A binder for the damage-inducible protein DinB from Bacteroidota faces a chemically mixed site. Helices present methionine, tryptophan and valine beside polar histidines, while nearby loops carry positively charged arginine and lysine. The problem is to cover the nonpolar surface while accommodating the polar groups around it. All structures and binding outcomes here are computed predictions, not assay results.

Target sequence: MNDSINTWEISNRINLYLINAIPEEHFKDISASKGRTVGEQLAHIHNVRLMWLQASMPQLMATVSKIEKDAITKKLLTDQYTKSAKAISQLLEKGLAEGKIKGFKPHAQAFLGYLIAHEAHHRGQIILSLKQSGHHLDKKILFGIWEWGTK

Starting design, a 90-residue minibinder: SVQEKLERLLAILDKNEAGEATEEEVEEAFEIIKKLMADFSSPDYEGEPVEAFIAKVAMENAYEEKEEKRKNGGDIRKPEELHNLRNLLR

Here is the predicted structure of the unmutated complex.
């Protein structure tokens, strides 16, 4: 397996680890600055993957479904994250072989970094929203999201 | 406004999907796309930055396909990238 594809798959497993650790009753938590809830941010991560698929490799859209605000469950998130990560793996594989991702600059390696950075950005906001709502994650979980060798 | 432009664009794209848009309406859609790409690049834009960036990518794809079809004598009402853009924006 290509190390870039494996890196992407690890990053997705970190998201699944986080999703599993969050009780569904806390999906409605928001930060002090308001905006998206925890559940909505989790859906947004997946839905942005879909926007890239639509723009860059739309034939893969048949394998995934957008997550709507009123349908956010742990089961749906887990199922769709698995599917969208697989579709993004195919996009990355094609992009690395061709040296480009359609519509993105400069190259496919940067696109990998771009996706991981965007999703880590939202993991930070999710953890903050939980903490500000009095539902901060256990230290074991907060440590575990950094332990990429075991996920 | 950006919202008004998006609503008009989607109305044309829906009509085009049904085979009912005129060439003039499709040209209007591309003029709106050009304006939206400028709006999304403005420091005054207040919407979600990552979504605006990806929408702009899809708009650039559509505009590039239009220009290729014009050079090669193709029908600008049936670019695959307008279909992709519609699906992204909906």
């Amino acid at each position: 397996m290509n190390d870039s594809i494996n890196t992407w798959e690890i990053s997705n497993r970190i998201n699944l680890y986080l999703i599993n650790a969050i009780p569904e009753e806390h999906f409605k938590d928001i930060s002090a600055s308001k905006g998206r809830t925890v559940g909505e941010q989790l859906a947004h991560i997946h839905n942005v993957r879909l926007m890239w698929l639509q723009a860059s490799m739309p034939q893969l859209m048949a394998t995934v479904s957008k997550i709507e605000k009123d349908a956010i469950t742990k089961k749906l998130l887990t199922d769709q994250y698995t599917k969208s990560a697989k579709a993004i793996s195919q996009l990355l594989e094609k992009g690395l072989a061709e040296g480009k991702i359609k519509g993105f600059k400069p190259h496919a390696q940067a696109f990998l970094g771009y996706l991981i950075a965007h999703e880590a950005h939202h993991r930070g906001q999710i953890i903050l929203s939980l903490k500000q709502s009095g539902h901060h994650l256990d230290k074991k979980i907060l440590f575990g999201i950094w332990e990429w060798g075991t996920k | 406004s950006v919202q008004e432009k998006l609503e008009r664009l989607l109305a044309i794209l829906d009509k085009n999907e049904a085979g009912e848009a005129t060439e003039e309406e499709v040209e209007e859609a591309f003029e709106i796309i050009k304006k939206l790409m400028a709006d999304f690049s403005s420091p005054d834009y207040e919407g979600e930055p990552v979504e605006a960036f990806i929408a702009k990518v899809a708009m650039e794809n559509a505009y590039e396909e239009k220009e290729e079809k014009r050079k090669n004598g193709g029908d600008i009402r049936k670019p695959e990238e307008l279909h992709n853009l519609r699906n992204l924006l909906r």

Each candidate carries one binder mutation and is compared with the working design, the best so far.

## Candidate 1: I54L

Binder I54, in helix 3, rests against target M51 and W52. Leucine here is predicted to diminish binding sharply, and the complex has no reliable modelled arrangement. Since the two residues are isomers, shape probably matters more than hydrophobicity alone.

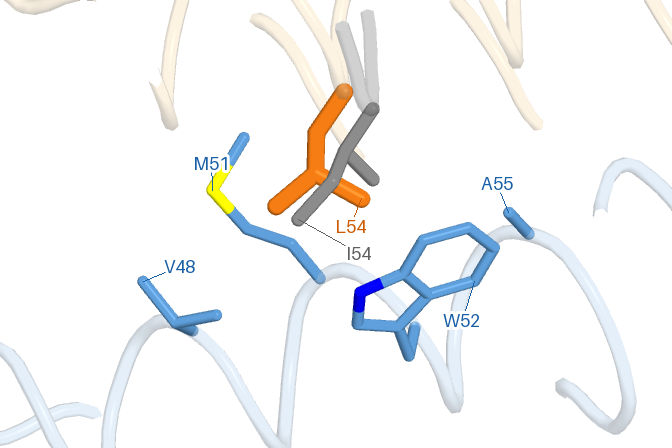
I54L near target V48, M51, W52 and A55, with the old side chain gray, the new one orange and target residues blue. Only one of the repeated predictions is pictured each time, with dashes for its possible hydrogen bonds; the text counts only contacts that most of the models share.

## Candidate 2: E81Y

In binder helix 4, E81 forms a salt bridge with target K102. The tyrosine variant is a poorer predicted binder. Y81 only grazes K102, and its neutral ring presumably cannot replace the charge pairing.

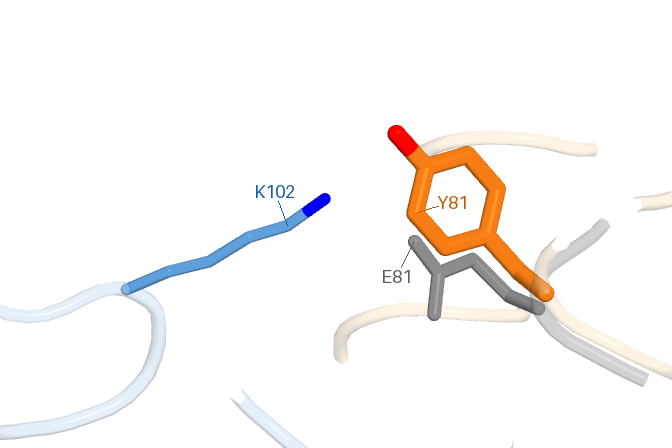
E81Y beside target K102.

## Candidate 3: L88Q

Binder L88, also in helix 4, lies against target M51 and Q54. Glutamine brings a large predicted loss. The binder's placement becomes uncertain, plausibly because a polar amide makes a poor cover for methionine.

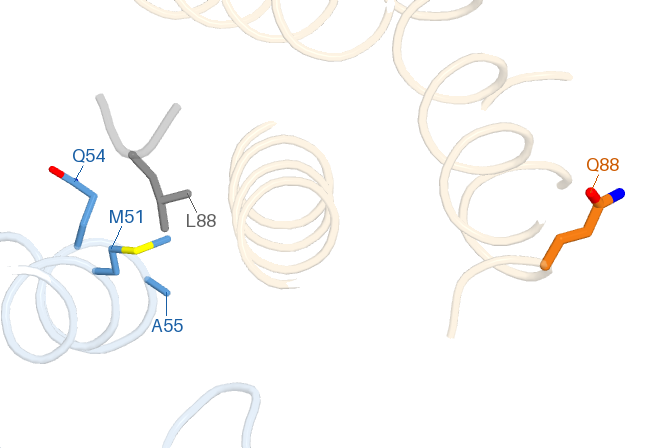
L88Q overlaid on the earlier design's pose, with target M51, Q54 and A55.

## Candidate 4: N87A

The neighboring binder residue, N87, touches target Q54. Truncation to alanine leaves predicted binding essentially unchanged, and the mutation is not kept. A87 still reaches Q54, suggesting that the asparagine amide contributes little.

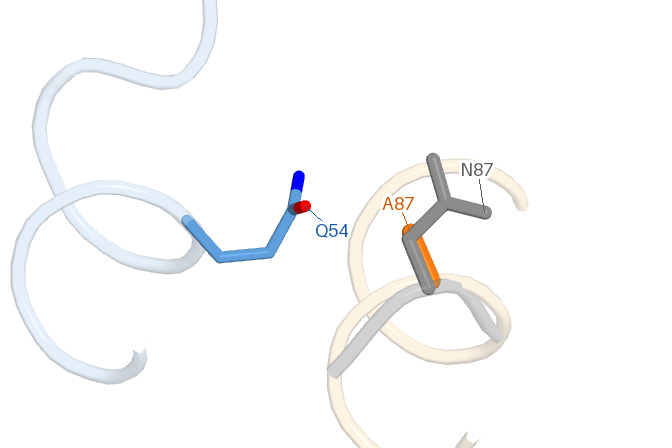
N87A beside target Q54.

## Candidate 5: I54Y

Tyrosine replaces the binder isoleucine that contacts target M51 and W52. This candidate is far inferior by the score. No dependable binding geometry emerges; the bulky ring may not fit the space that isoleucine fills.

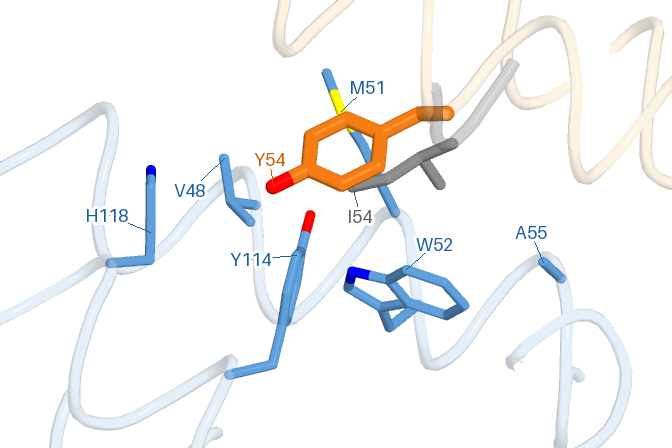
I54Y among target V48, M51, W52, A55, Y114 and H118.

## Candidate 6: V57H

Binder V57 sits in helix 3 against target W52 and the loop residue G103. With histidine, the design is a much poorer predicted binder and cannot be placed with confidence. A larger, polar ring probably suits this close approach to tryptophan and glycine badly.

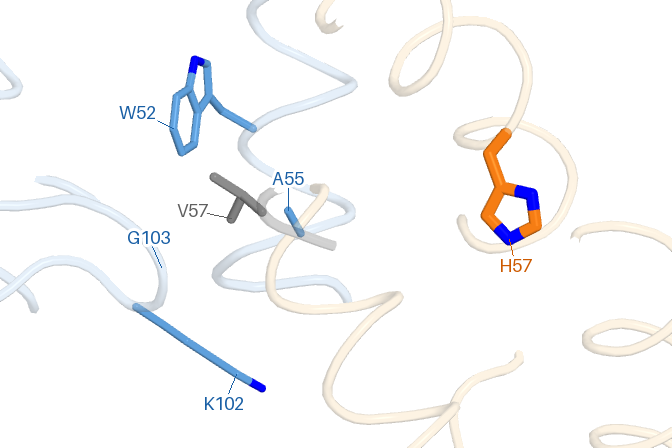
V57H overlaid on the earlier design's pose, with target W52, A55, K102 and G103.

## Candidate 7: P79I

P79 lies in a binder loop and has no persistent contact with the target. Isoleucine is predicted to boost binding, and P79I enters the working design. I79 makes no lasting contact either, so the interface does not explain the result. Replacing proline might let the loop position helix 4 more favorably.

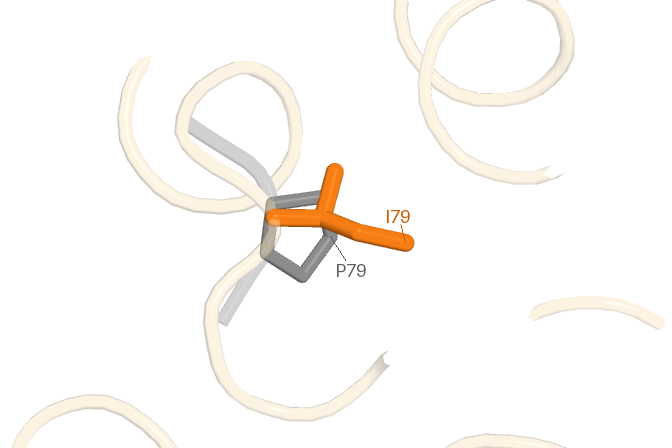
P79I, with no target residue near enough to be drawn.

## Candidate 8: V57I

This mutation adds one carbon to the binder valine that meets target W52 and G103. The score is about level, and valine stays. I57 preserves both contacts, although binder N61 loses its hydrogen bond to the backbone of target A55. Considered with V57H, this suggests that the position tolerates modest growth in a branched, nonpolar side chain.

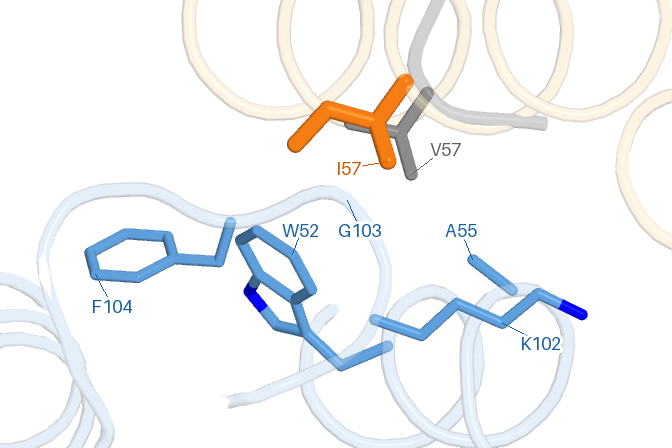
V57I among target W52, A55, K102, G103 and F104.

## Candidate 9: L88Q

Glutamine again replaces the binder leucine facing target M51 and Q54, now in the presence of P79I. The result is a steep predicted loss, with no trustworthy model of the complex. The loop mutation apparently cannot compensate for removing this nonpolar contact.

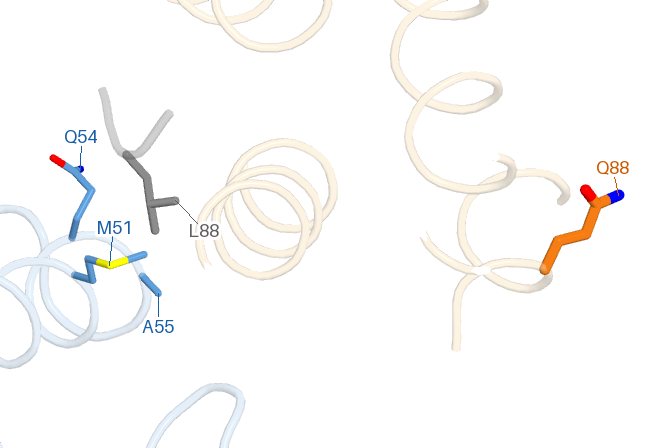
L88Q superimposed on the earlier design's pose, near target M51, Q54 and A55.

## Candidate 10: E48D

E48, in the binder loop before helix 3, forms a salt bridge with target R36. Aspartate makes a much better predicted binder, and E48D joins P79I in the working design. D48 retains the same salt bridge, so the contacts alone do not account for the gain. The shorter side chain may hold its carboxylate in place with less loss of flexibility.

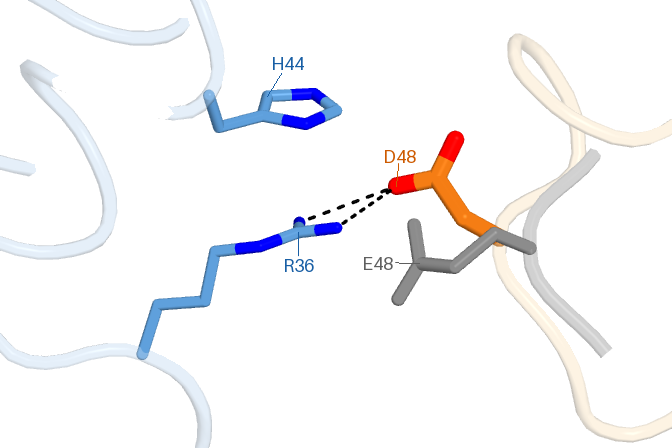
E48D near target R36 and H44.

## Candidate 11: V50D

In the working design, V50 of helix 3 touches target V48 and H118. Aspartate produces no clear change in predicted binding and is not adopted. D50 gives up V48, remains against H118, and hydrogen-bonds to target H44 and H118. These bonds may roughly offset the lost nonpolar contact and the cost of taking a charge out of water.

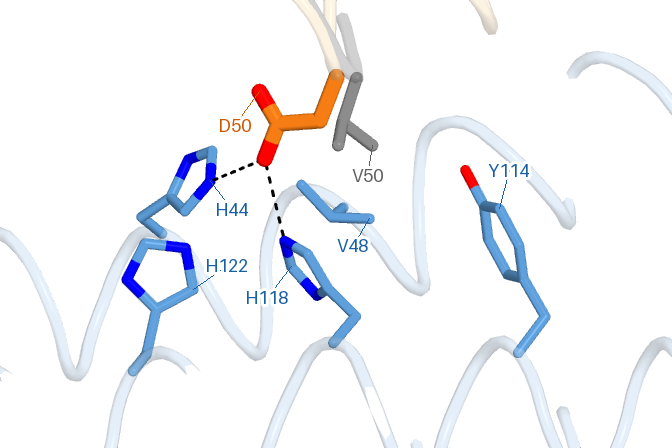
V50D among target H44, V48, Y114, H118 and H122.

## Candidate 12: V50E

Glutamate replaces the same binder valine, next to target V48 and H118. It is predicted to diminish binding greatly. E50 makes the same histidine contacts as D50, but the interface changes elsewhere. Binder E51 loses its hydrogen bond and packing with target H44, and the salt bridge from binder E81 to target K102 disappears. Meanwhile, binder A58 meets target A55, and binder N61 touches K102 and hydrogen-bonds to its backbone. The longer acid may reach the histidines only by shifting the binder, at a cost these new contacts do not repay.

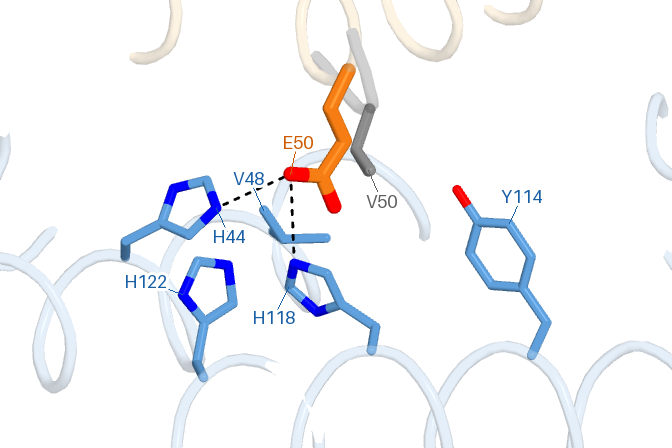
V50E among target H44, V48, Y114, H118 and H122.

## Candidate 13: L88Y

Tyrosine takes the place of binder L88 against target M51 and Q54. The variant is inferior by the score. Y88 keeps both partners, but binder N87 no longer touches Q54. A broad ring probably supplies some nonpolar surface while fitting less closely than leucine.

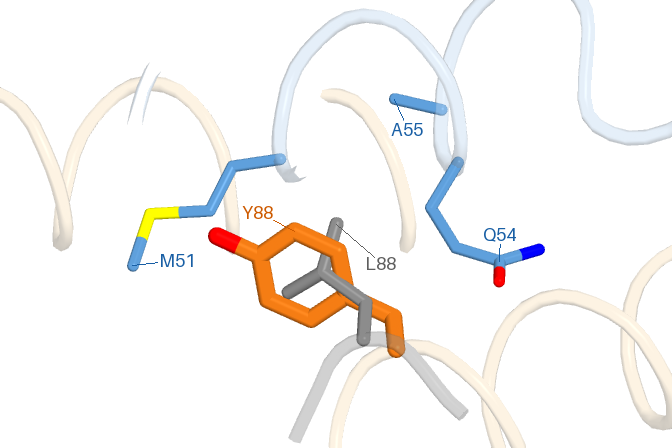
L88Y near target M51, Q54 and A55.

## Candidate 14: I54M

Methionine substitutes for binder I54 at its contact with target M51 and W52. A large predicted loss follows, and the bound arrangement is uncertain. Leucine, tyrosine and methionine all lack isoleucine's branch at the beta carbon, which may be what fits this surface.

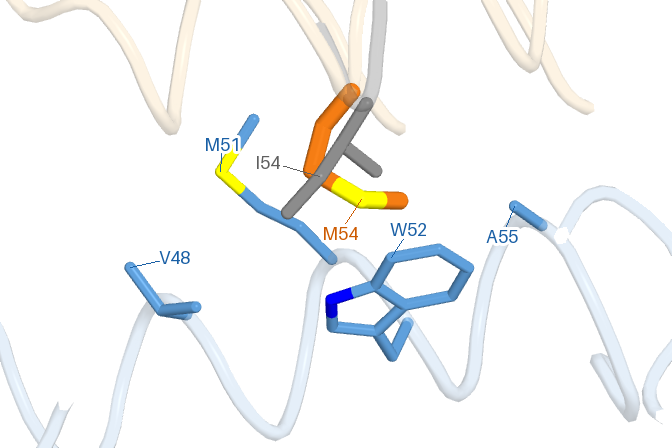
I54M near target V48, M51, W52 and A55.

## Candidate 15: L88H

Histidine replaces binder L88 where it meets target M51 and Q54. This candidate is a poorer predicted binder. H88 maintains both contacts, and binder N61 gains one with target K102. As with tyrosine, the ring seems to preserve more packing than glutamine does without matching leucine's aliphatic shape.

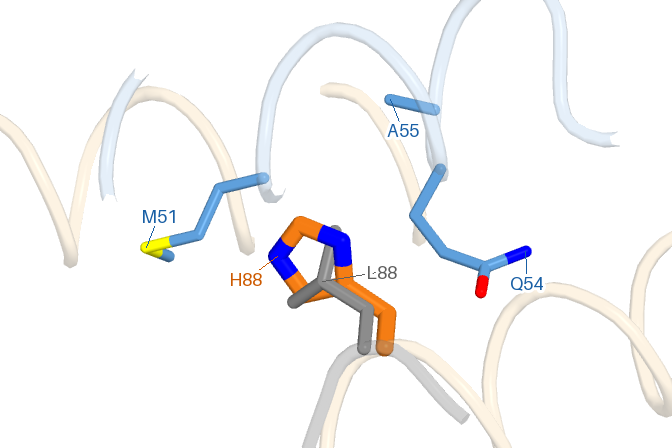
L88H near target M51, Q54 and A55.

## The final design

The best design is E48D/P79I, a much better predicted binder than the start, with a confidently modelled interface.

Final sequence: SVQEKLERLLAILDKNEAGEATEEEVEEAFEIIKKLMADFSSPDYEGDPVEAFIAKVAMENAYEEKEEKRKNGGDIRKIEELHNLRNLLR

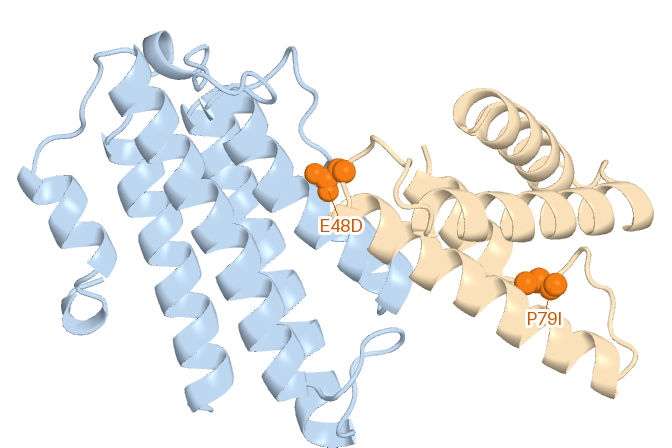
The final complex, with the target pale blue, the binder pale orange and the side chains at E48D/P79I as orange spheres.

## What the target wants

The predictions favor a closely fitted aliphatic center over target M51 and W52: isoleucine at binder position 54, valine or isoleucine at 57, and leucine at 88. Binder F53 also contacts W52 but is untested.

Around this center, they favor acids facing the target's basic loops, with binder D48 and the untested E51 at target R36, and binder E81 at target K102. Aspartate is preferred to glutamate at 48. Position 50 accepts valine or aspartate, 87 tolerates alanine, and 79 does better with isoleucine than proline despite making no steady contact.

The substitutions predicted to be worth avoiding are leucine, methionine or tyrosine at 54, histidine at 57, glutamine, tyrosine or histidine at 88, glutamate at 50, and tyrosine at 81.